User: What surface does this nanobody cover on its target, a DUF1918 domain-containing protein from Streptomyces?

Advisor: It covers mostly beta strands, where aromatic and aliphatic side chains sit among charged ones, plus adjoining loops. All structures and binding effects here are computed predictions, not laboratory measurements.

User: The target sequence is: MMRDLKAVKPGSKIEVRLRGHEDIADGVYPAQVDFVFDDHLMVWVEPGGDEGFAVAVMEADDSGVWLWSKRPTG

The starting nanobody is: EVQLVESGGGLVQAGDSLRLSCTASGRTFDDPLMAWFRQAPGKEREFVSVILWSEGSRDYADSVRGRFSISADSAKNTVYLQMNSLKPEDTAVYYCAVYEVQLSSPLGSFRYRRHWGQGTQVTVSS

The predicted pose of the binder on its target:
């Protein structure tokens, strides 16, 4: 997991699994890395068209899809 | 409403220095991340530099590392990009961005809103 963070660069195209986003259906979406930090990526998710948002992701699954979910309770 | 105002761009000769500024206003950010991107004509917008405000962590694109320096002034909500040893390849519109936390977790599940400035032109003649 942590080695995957260091191998990814700004501009890399990745996939993000969203779960619990209020406006976007759960699923896998294209994203582009904005920044790489020591313990997470900041990525720009494009759920379709020009609308998007940034999320922080810390882990990828075995297939290389990065994972994001809404914090339960707010 | 968040507003970003960039300044400091201009026309310079290769080898010169410029200092860009970006001031954020409209509301207080909790632990903001501020960054510079640039876009040359006919190219995609590319990352230049980032600073994570509270930790002081900084990073740079390989093409500018050692020549550009990012810094911040918390009292003025301003981030700076000091650009030294400028090259014609640095010619671009430079954009400031701020990432504000929209949804966060101590366990690392974050969502951010990204805001762009209007951009400032930097032109480096050979």
């Amino acid at each position: 997991m942590m080695r995957d963070l260091k191998a990814v660069k700004p501009g890399s195209k990745i996939e993000v699994r969203l779960r619990g986003h209020e406006d976007i259906a759960d699923g896998v979406y294209p994203a582009q890395v904005d920044f790489v930090f020591d313990d997470h990526l900041m990525v720009w998710v494009e759920p379709g068209g020009d609308e998007g948002f940034a999320v922080a992701v810390m882990e990828a699954d075995d297939s290389g899809v990065w994972l994001w979910s809404k914090r339960p309770t707010g | 409403e968040v507003q970003l105002v960039e300044s400091g761009g201009g026309l310079v000769q290769a080898g010169d220095s410029l200092r860009l500024s970006c001031t954020a206003s409209g509301r207080t950010f909790d632990d903001p991340l501020m960054a510079w991107f640039r876009q040359a004509p006919g190219k995609e917008r590319e990352f230049v530099s980032v600073i994570l405000w509270s930790e002081g962590s900084r990073d740079y694109a390989d093409s500018v590392r050692g020549r550009f320096s990012i810094s911040a002034d918390s009292a003025k909500n301003t981030v700076y990009l000091q650009m030294n040893s400028l090259k014609p390849e640095d010619t671009a519109v430079y954009y400031c961005a701020v990432y504000e936390v929209q949804l966060s977790s101590p366990l690392g599940s974050f969502r951010y809103r990204r805001h762009w400035g209007q951009g400032t032109q930097v032109t480096v003649s050979s």

Numbering is sequential along each chain. In the binder's CDR3, F110 makes a backbone hydrogen bond to target W68, while Y112 rests on target M42 and A54 and pairs backbones with A54. Does F110Q with Y112P improve binding, or is it a liability?

Advisor: Neither; it's predicted to be about neutral, so the starting design remains the parent sequence. The pose shifts and Q110 has no lasting contact, but P112 keeps the A54 backbone bond, which may matter more than the ring.

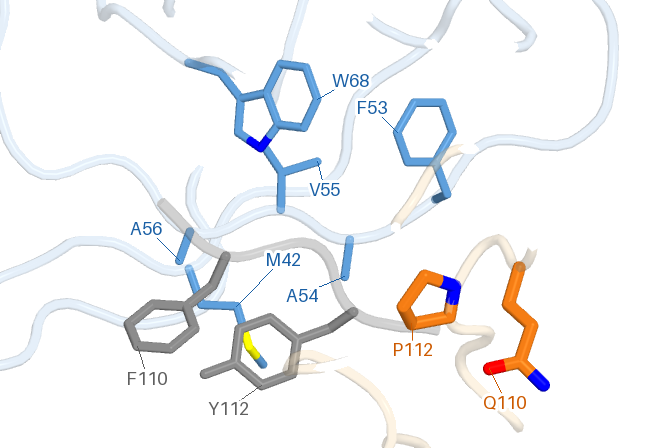
Y112P and F110Q near target M42, A54 and W68, with old side chains gray, new ones orange and target residues blue. Dashes in these pictures mark polar contacts in a single prediction; the text counts only contacts that most of the models share.

User: Binder P106 and G108 have no steady contacts, while R114 forms a salt bridge with target D34 and lies against W44. With P106Q, G108L and R114L, does the binder hold on any differently?

Advisor: Yes, its predicted hold weakens, and no reliable pose emerges. Leucine cannot pair with D34's negative charge, though replacing proline and glycine could also disturb the loop.

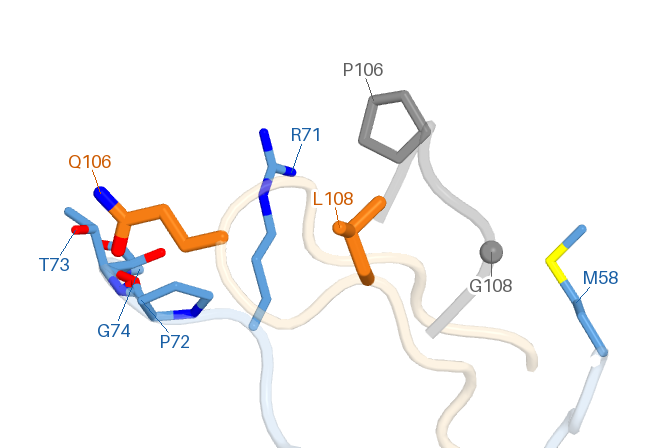
G108L and P106Q, overlaid on the parent pose, near target M58, R71 and P72.

User: Binder Y99 hydrogen-bonds to target D34 and packs against D34, F35, M42 and A54. What's the effect of Y99W plus R114Y, at the salt bridge position?

Advisor: Negative, by prediction. The mutant has no dependable placement, possibly because both partners of D34 change together.

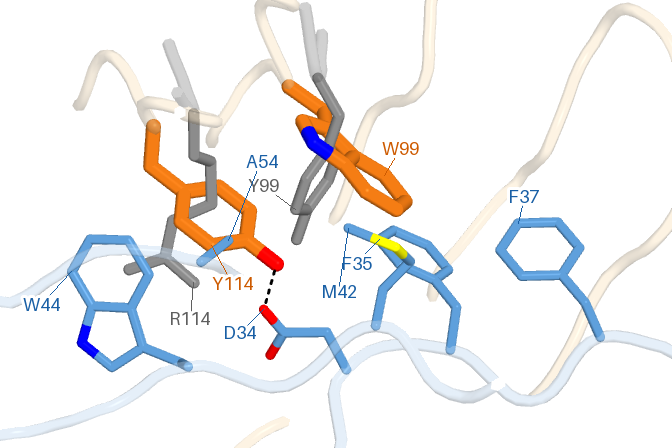
Y99W and R114Y near target D34, F35 and W44.

User: Does Y99R with F110Y, replacing that D34 partner and the residue bonded to target W68, help or hurt?

Advisor: It's a predicted liability, with the pose uncertain. Arginine could pair with D34 but may be a poor substitute for a ring against F35 and M42.

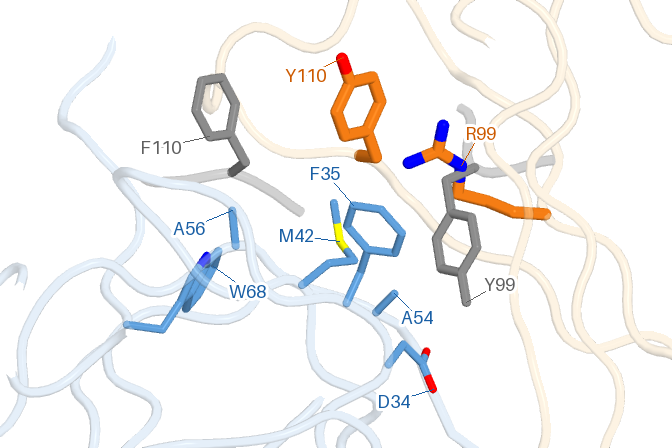
Y99R and F110Y near target D34, M42 and W68.

User: Binder R111 lies against target H21, F53, V55 and W68. If R111L joins Y99F, at the D34 contact, does the hold change?

Advisor: Yes, the modelled hold is worse, with no clear pose. Phenylalanine lacks the hydroxyl for bonding to D34, but either replacement could be responsible.

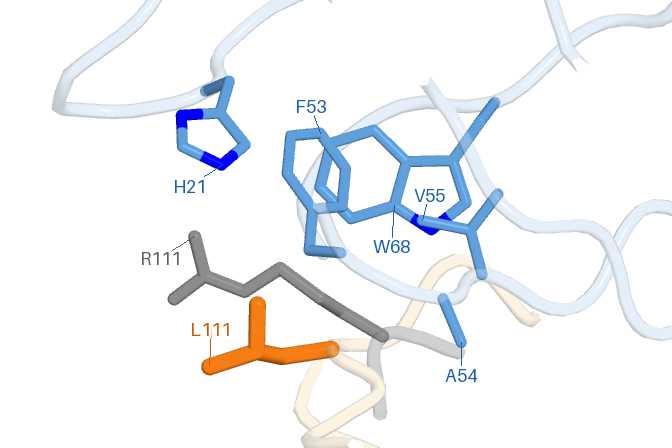
R111L, overlaid on the parent pose, near target H21, F53 and W68.

User: Binder L33, in CDR1, touches target F37, while G108 has no regular partner. What's the effect of L33A with G108S?

Advisor: Negative in the prediction, which finds no convincing pose. Alanine may be too short to cover the target's F37 ring, though its effect isn't isolated.

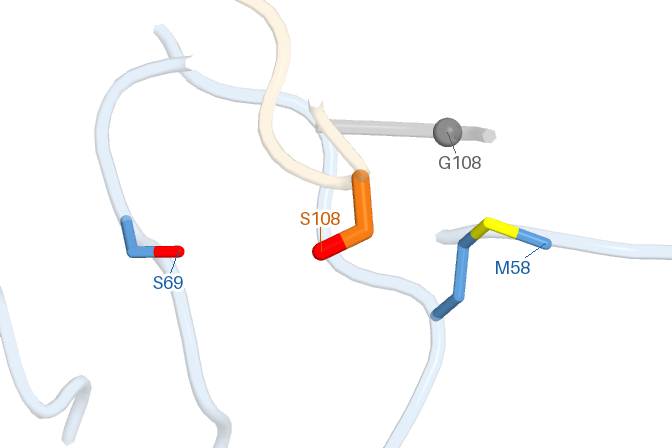
G108S, overlaid on the parent pose, near target M58 and S69.

User: Binder S105 only grazes target R71. Is S105D, with G108P at that unengaged glycine, an improvement or a liability?

Advisor: Neither; predicted binding is about the same, and the parent sequence stays. P108 meets target M58, apparently to little effect, and D105 finds no steady partner.

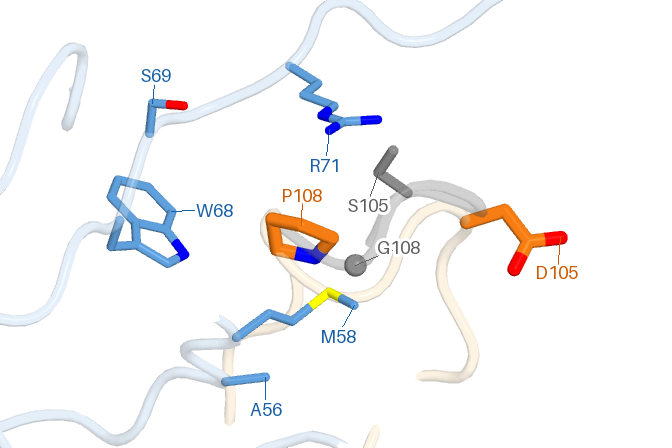
G108P and S105D near target M58, S69 and R71.

User: Y99A replaces the ring against target D34 and F35, and S105W the serine near R71. Does this mutant hold on differently?

Advisor: Yes, it's expected to lose hold, and its pose is unresolved. Alanine supplies neither tyrosine's hydrogen bond nor its broad surface, and the bulky tryptophan may add trouble.

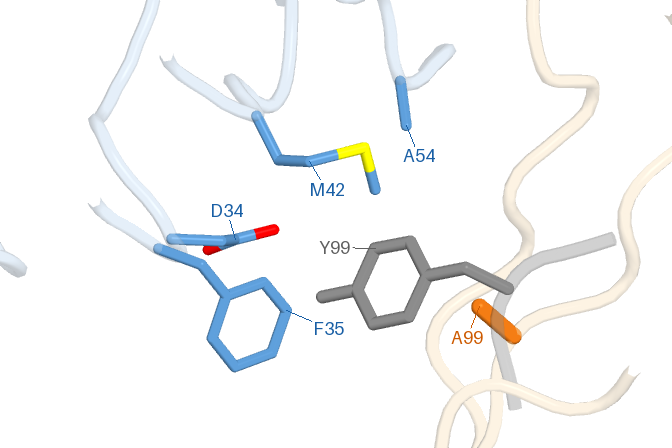
Y99A near target D34, F35, M42 and A54.

User: Binder L103 brushes target R71, and S104 has no stable contact. What's the effect of L103I and S104N with Y99N, at the D34 contact?

Advisor: Negative, as computed, with no trustworthy pose. Asparagine can hydrogen-bond, but probably cannot span the patch that Y99 covers.

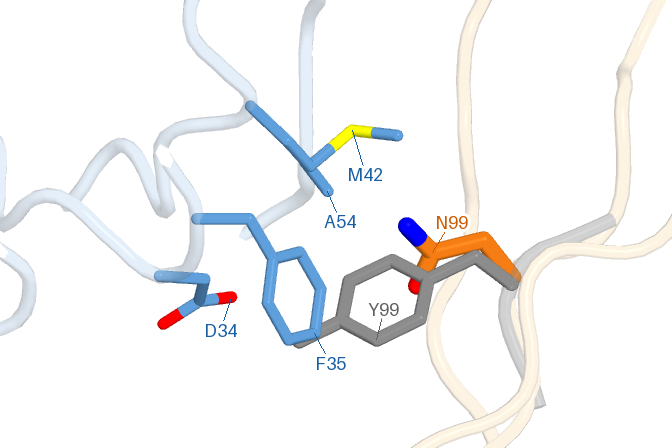
Y99N, overlaid on the parent pose, near target D34, F35 and M42.

User: L103E replaces the leucine skimming target R71, and R111D the arginine against H21, F53, V55 and W68. Is the pair an improvement or a liability?

Advisor: It greatly improves predicted binding and becomes the parent sequence. E103 has no steady contact, D111 packs only against F53, and the binder's framework F37 loses touch with target F35. These contacts don't explain the gain. Possibly a more negative loop suits the target's K70 and R71.

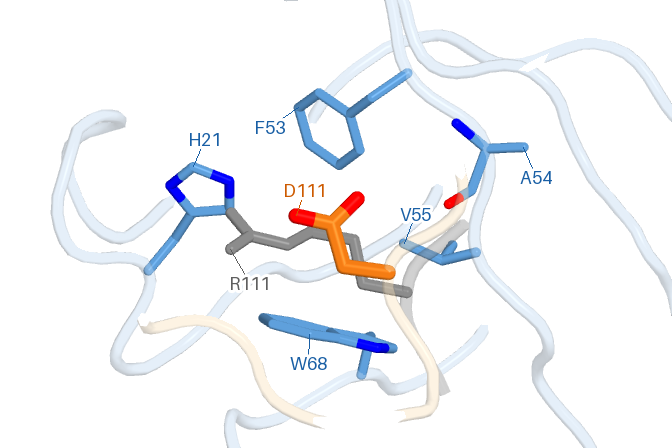
R111D near target H21, F53, V55 and W68.

User: Binder Y99 still bonds to target D34, and Y112 still engages M42 and A54. Do Y99F and Y112K change the hold?

Advisor: Yes, the predicted hold is far worse, with no settled pose. Position 99 loses its hydroxyl, and a charged lysine may sit poorly on the nonpolar M42 and A54.

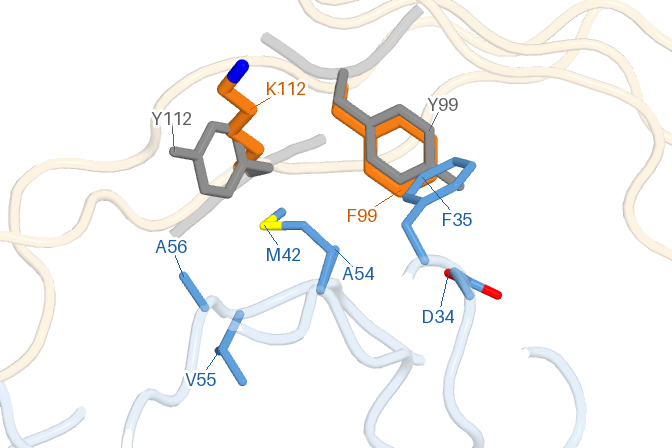
Y99F and Y112K near target D34, M42 and A54.

User: In this parent sequence, S105 has no steady contact, G108 grazes target R71, and F110 lightly touches A54, V55, A56, W68 and R71. What's the effect of S105D, G108S and F110P?

Advisor: Positive, by prediction, and all three carry forward. D105 forms a salt bridge with target R71, S108 rests on K70, and P110 skims V55, W68 and K70. The binder's unchanged S109 now packs and hydrogen-bonds with K70, including backbone to backbone. Proline may set the loop's shape for this pairing, but no replacement earns the credit alone.

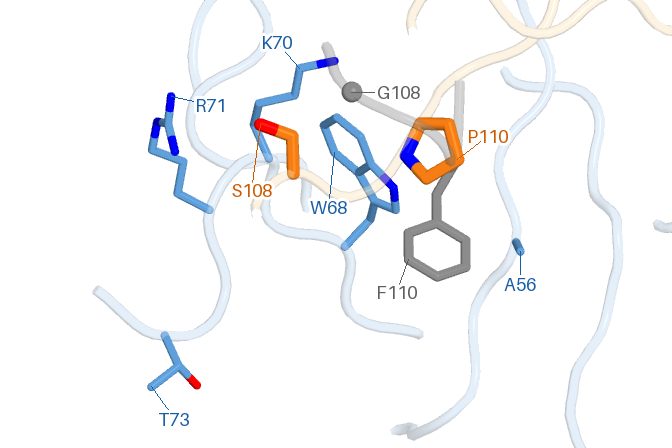
F110P and G108S near target W68, K70 and R71.

User: Binder D111 now hydrogen-bonds to target H21, touches F53 and forms a salt bridge with K70. Y112 keeps its M42 and A54 contacts. Does D111V with Y112F help or hurt?

Advisor: It improves computed binding, giving a new parent sequence. V111 gives up the polar bonds and nestles against target F53 and W68, while F112 keeps all the tyrosine's contacts. A compact nonpolar side chain plausibly suits those target rings, though losing the hydroxyl at 112 may also contribute.

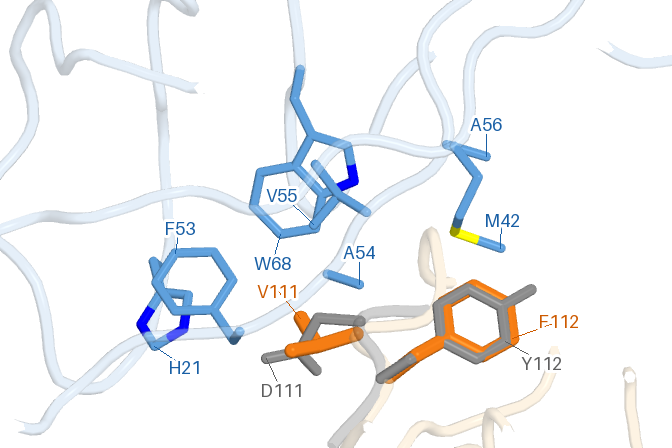
D111V and Y112F near target M42, F53, A54 and W68.

User: Binder L107 brushes target K70, R71 and P72, S108 rests on K70, and R114 engages D34 and W44. With L107F, S108I and R114A, is the hold any different?

Advisor: Yes, it's predicted to be much weaker, with no reliable pose. Alanine cannot make the D34 salt bridge, and the larger residues may crowd the loop near K70.

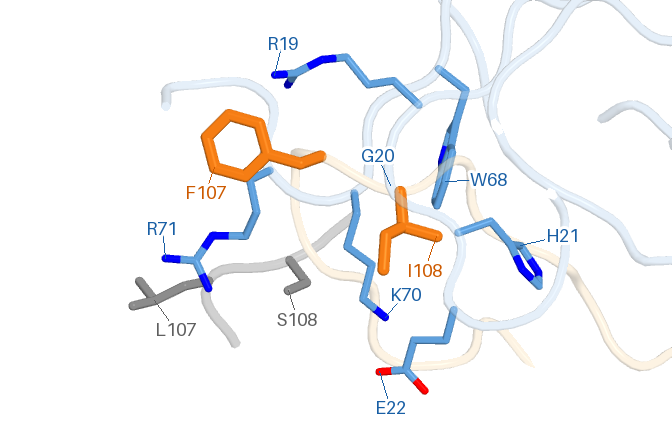
S108I and L107F, overlaid on the parent pose, near target W68, K70 and R71.

User: What's the effect of S108Y and V111F, replacing the serine on target K70 and the valine on F53 and W68?

Advisor: Strongly negative in the model. Y108 touches target W68 and K70, and F111 reaches H21, F53, V55 and W68, but binder S109 loses its backbone pairing with K70. The rings may push the loop out of register, costing more than their added packing returns.

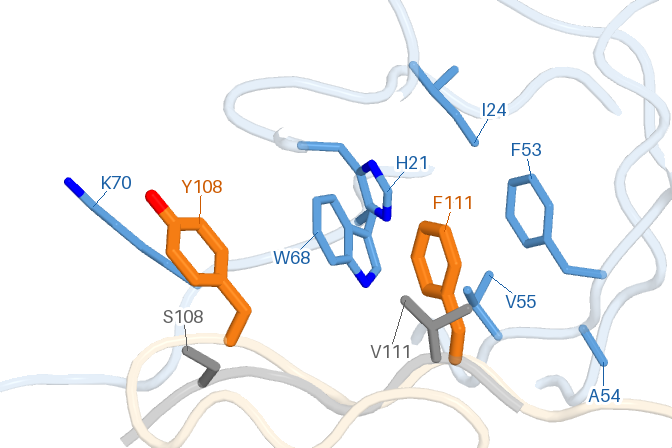
V111F and S108Y near target H21, F53, W68 and K70.

User: Binder S109 packs against target W68 and K70 and bonds to the S69 and K70 backbones. E103 grazes K70, and Y99 bonds to D34. Are Y99L, E103K and S109I an improvement or a liability?

Advisor: They're a large predicted liability, leaving the pose undetermined. Two hydrogen-bonding hydroxyls disappear and a positive charge arrives near K70, any of which could hurt.

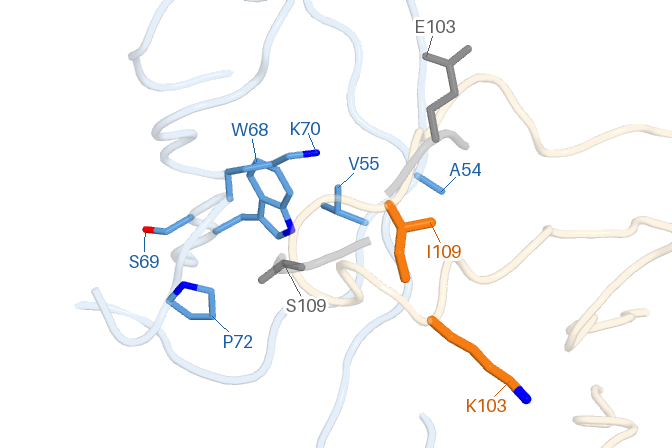
S109I and E103K, overlaid on the parent pose, near target W68, S69 and K70.

User: Does the hold change with Y99A and S109Y, at the contacts with target D34 and with W68 through K70?

Advisor: Yes, the expected hold is far poorer, with no credible pose. Tyrosine may be too large for serine's place beside the target backbone, though losing Y99 could suffice.

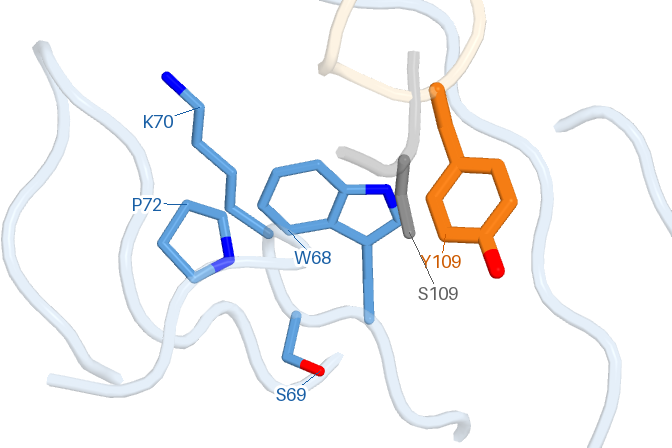
S109Y near target W68, S69, K70 and P72.

User: Binder R58, in CDR2, barely reaches target F37, and P110 skims V55 and W68. What's the effect of R58Y with P110L?

Advisor: Negative, as predicted. Y58 still only grazes target F37, L110 lightly touches A54, V55, A56 and W68, and binder L33 gains contact with target F37. The contacts don't explain the decline, though losing proline may loosen the loop.

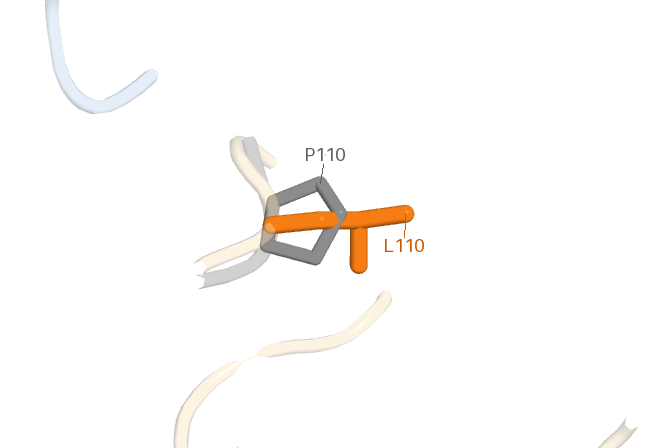
P110L, with no target residue close enough to be drawn.

User: Which design comes out best overall?

Advisor: The one carrying L103E, S105D, G108S, F110P, R111V and Y112F. It is predicted to bind far better than the start, with a confidently modelled interface.

Its sequence is: EVQLVESGGGLVQAGDSLRLSCTASGRTFDDPLMAWFRQAPGKEREFVSVILWSEGSRDYADSVRGRFSISADSAKNTVYLQMNSLKPEDTAVYYCAVYEVQESDPLSSPVFRRHWGQGTQVTVSS

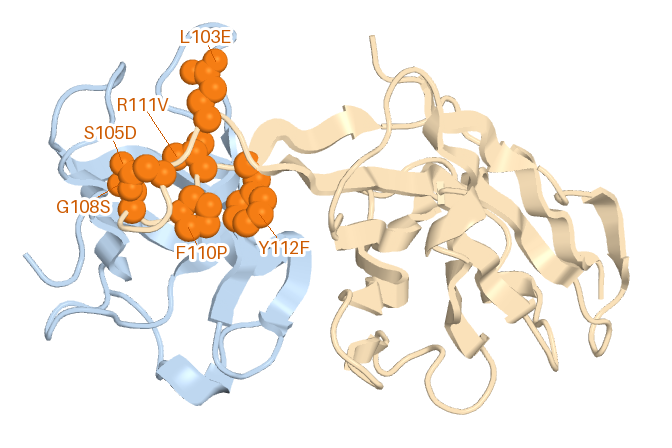
The final complex, with the target pale blue, the binder pale orange and side chains that differ from the start as orange spheres.

User: What does this target want from a binder?

Advisor: The predictions favor tyrosine at binder position 99 and arginine at 114, which share target D34 and pack against its neighbors. Every mutant replacing either fares worse, though always alongside other replacements. Binder F47, V50, L52, S57 and D59 cover the patch formed by target P10, F35 and F37.

In CDR3, they favor serines at 108 and 109 against target K70, proline at 110, compact valine at 111 against F53 and W68, and phenylalanine at 112 on M42 and A54, with backbone pairing from 109 to K70 and from 112 to A54. Acidic residues at 103 and 105 accompany predicted gains, but neither keeps a firm contact in the final model. The predictions argue against stripping D34 of its partners, or adding bulk at 108, 109 and 111 that may disrupt the backbone pairing.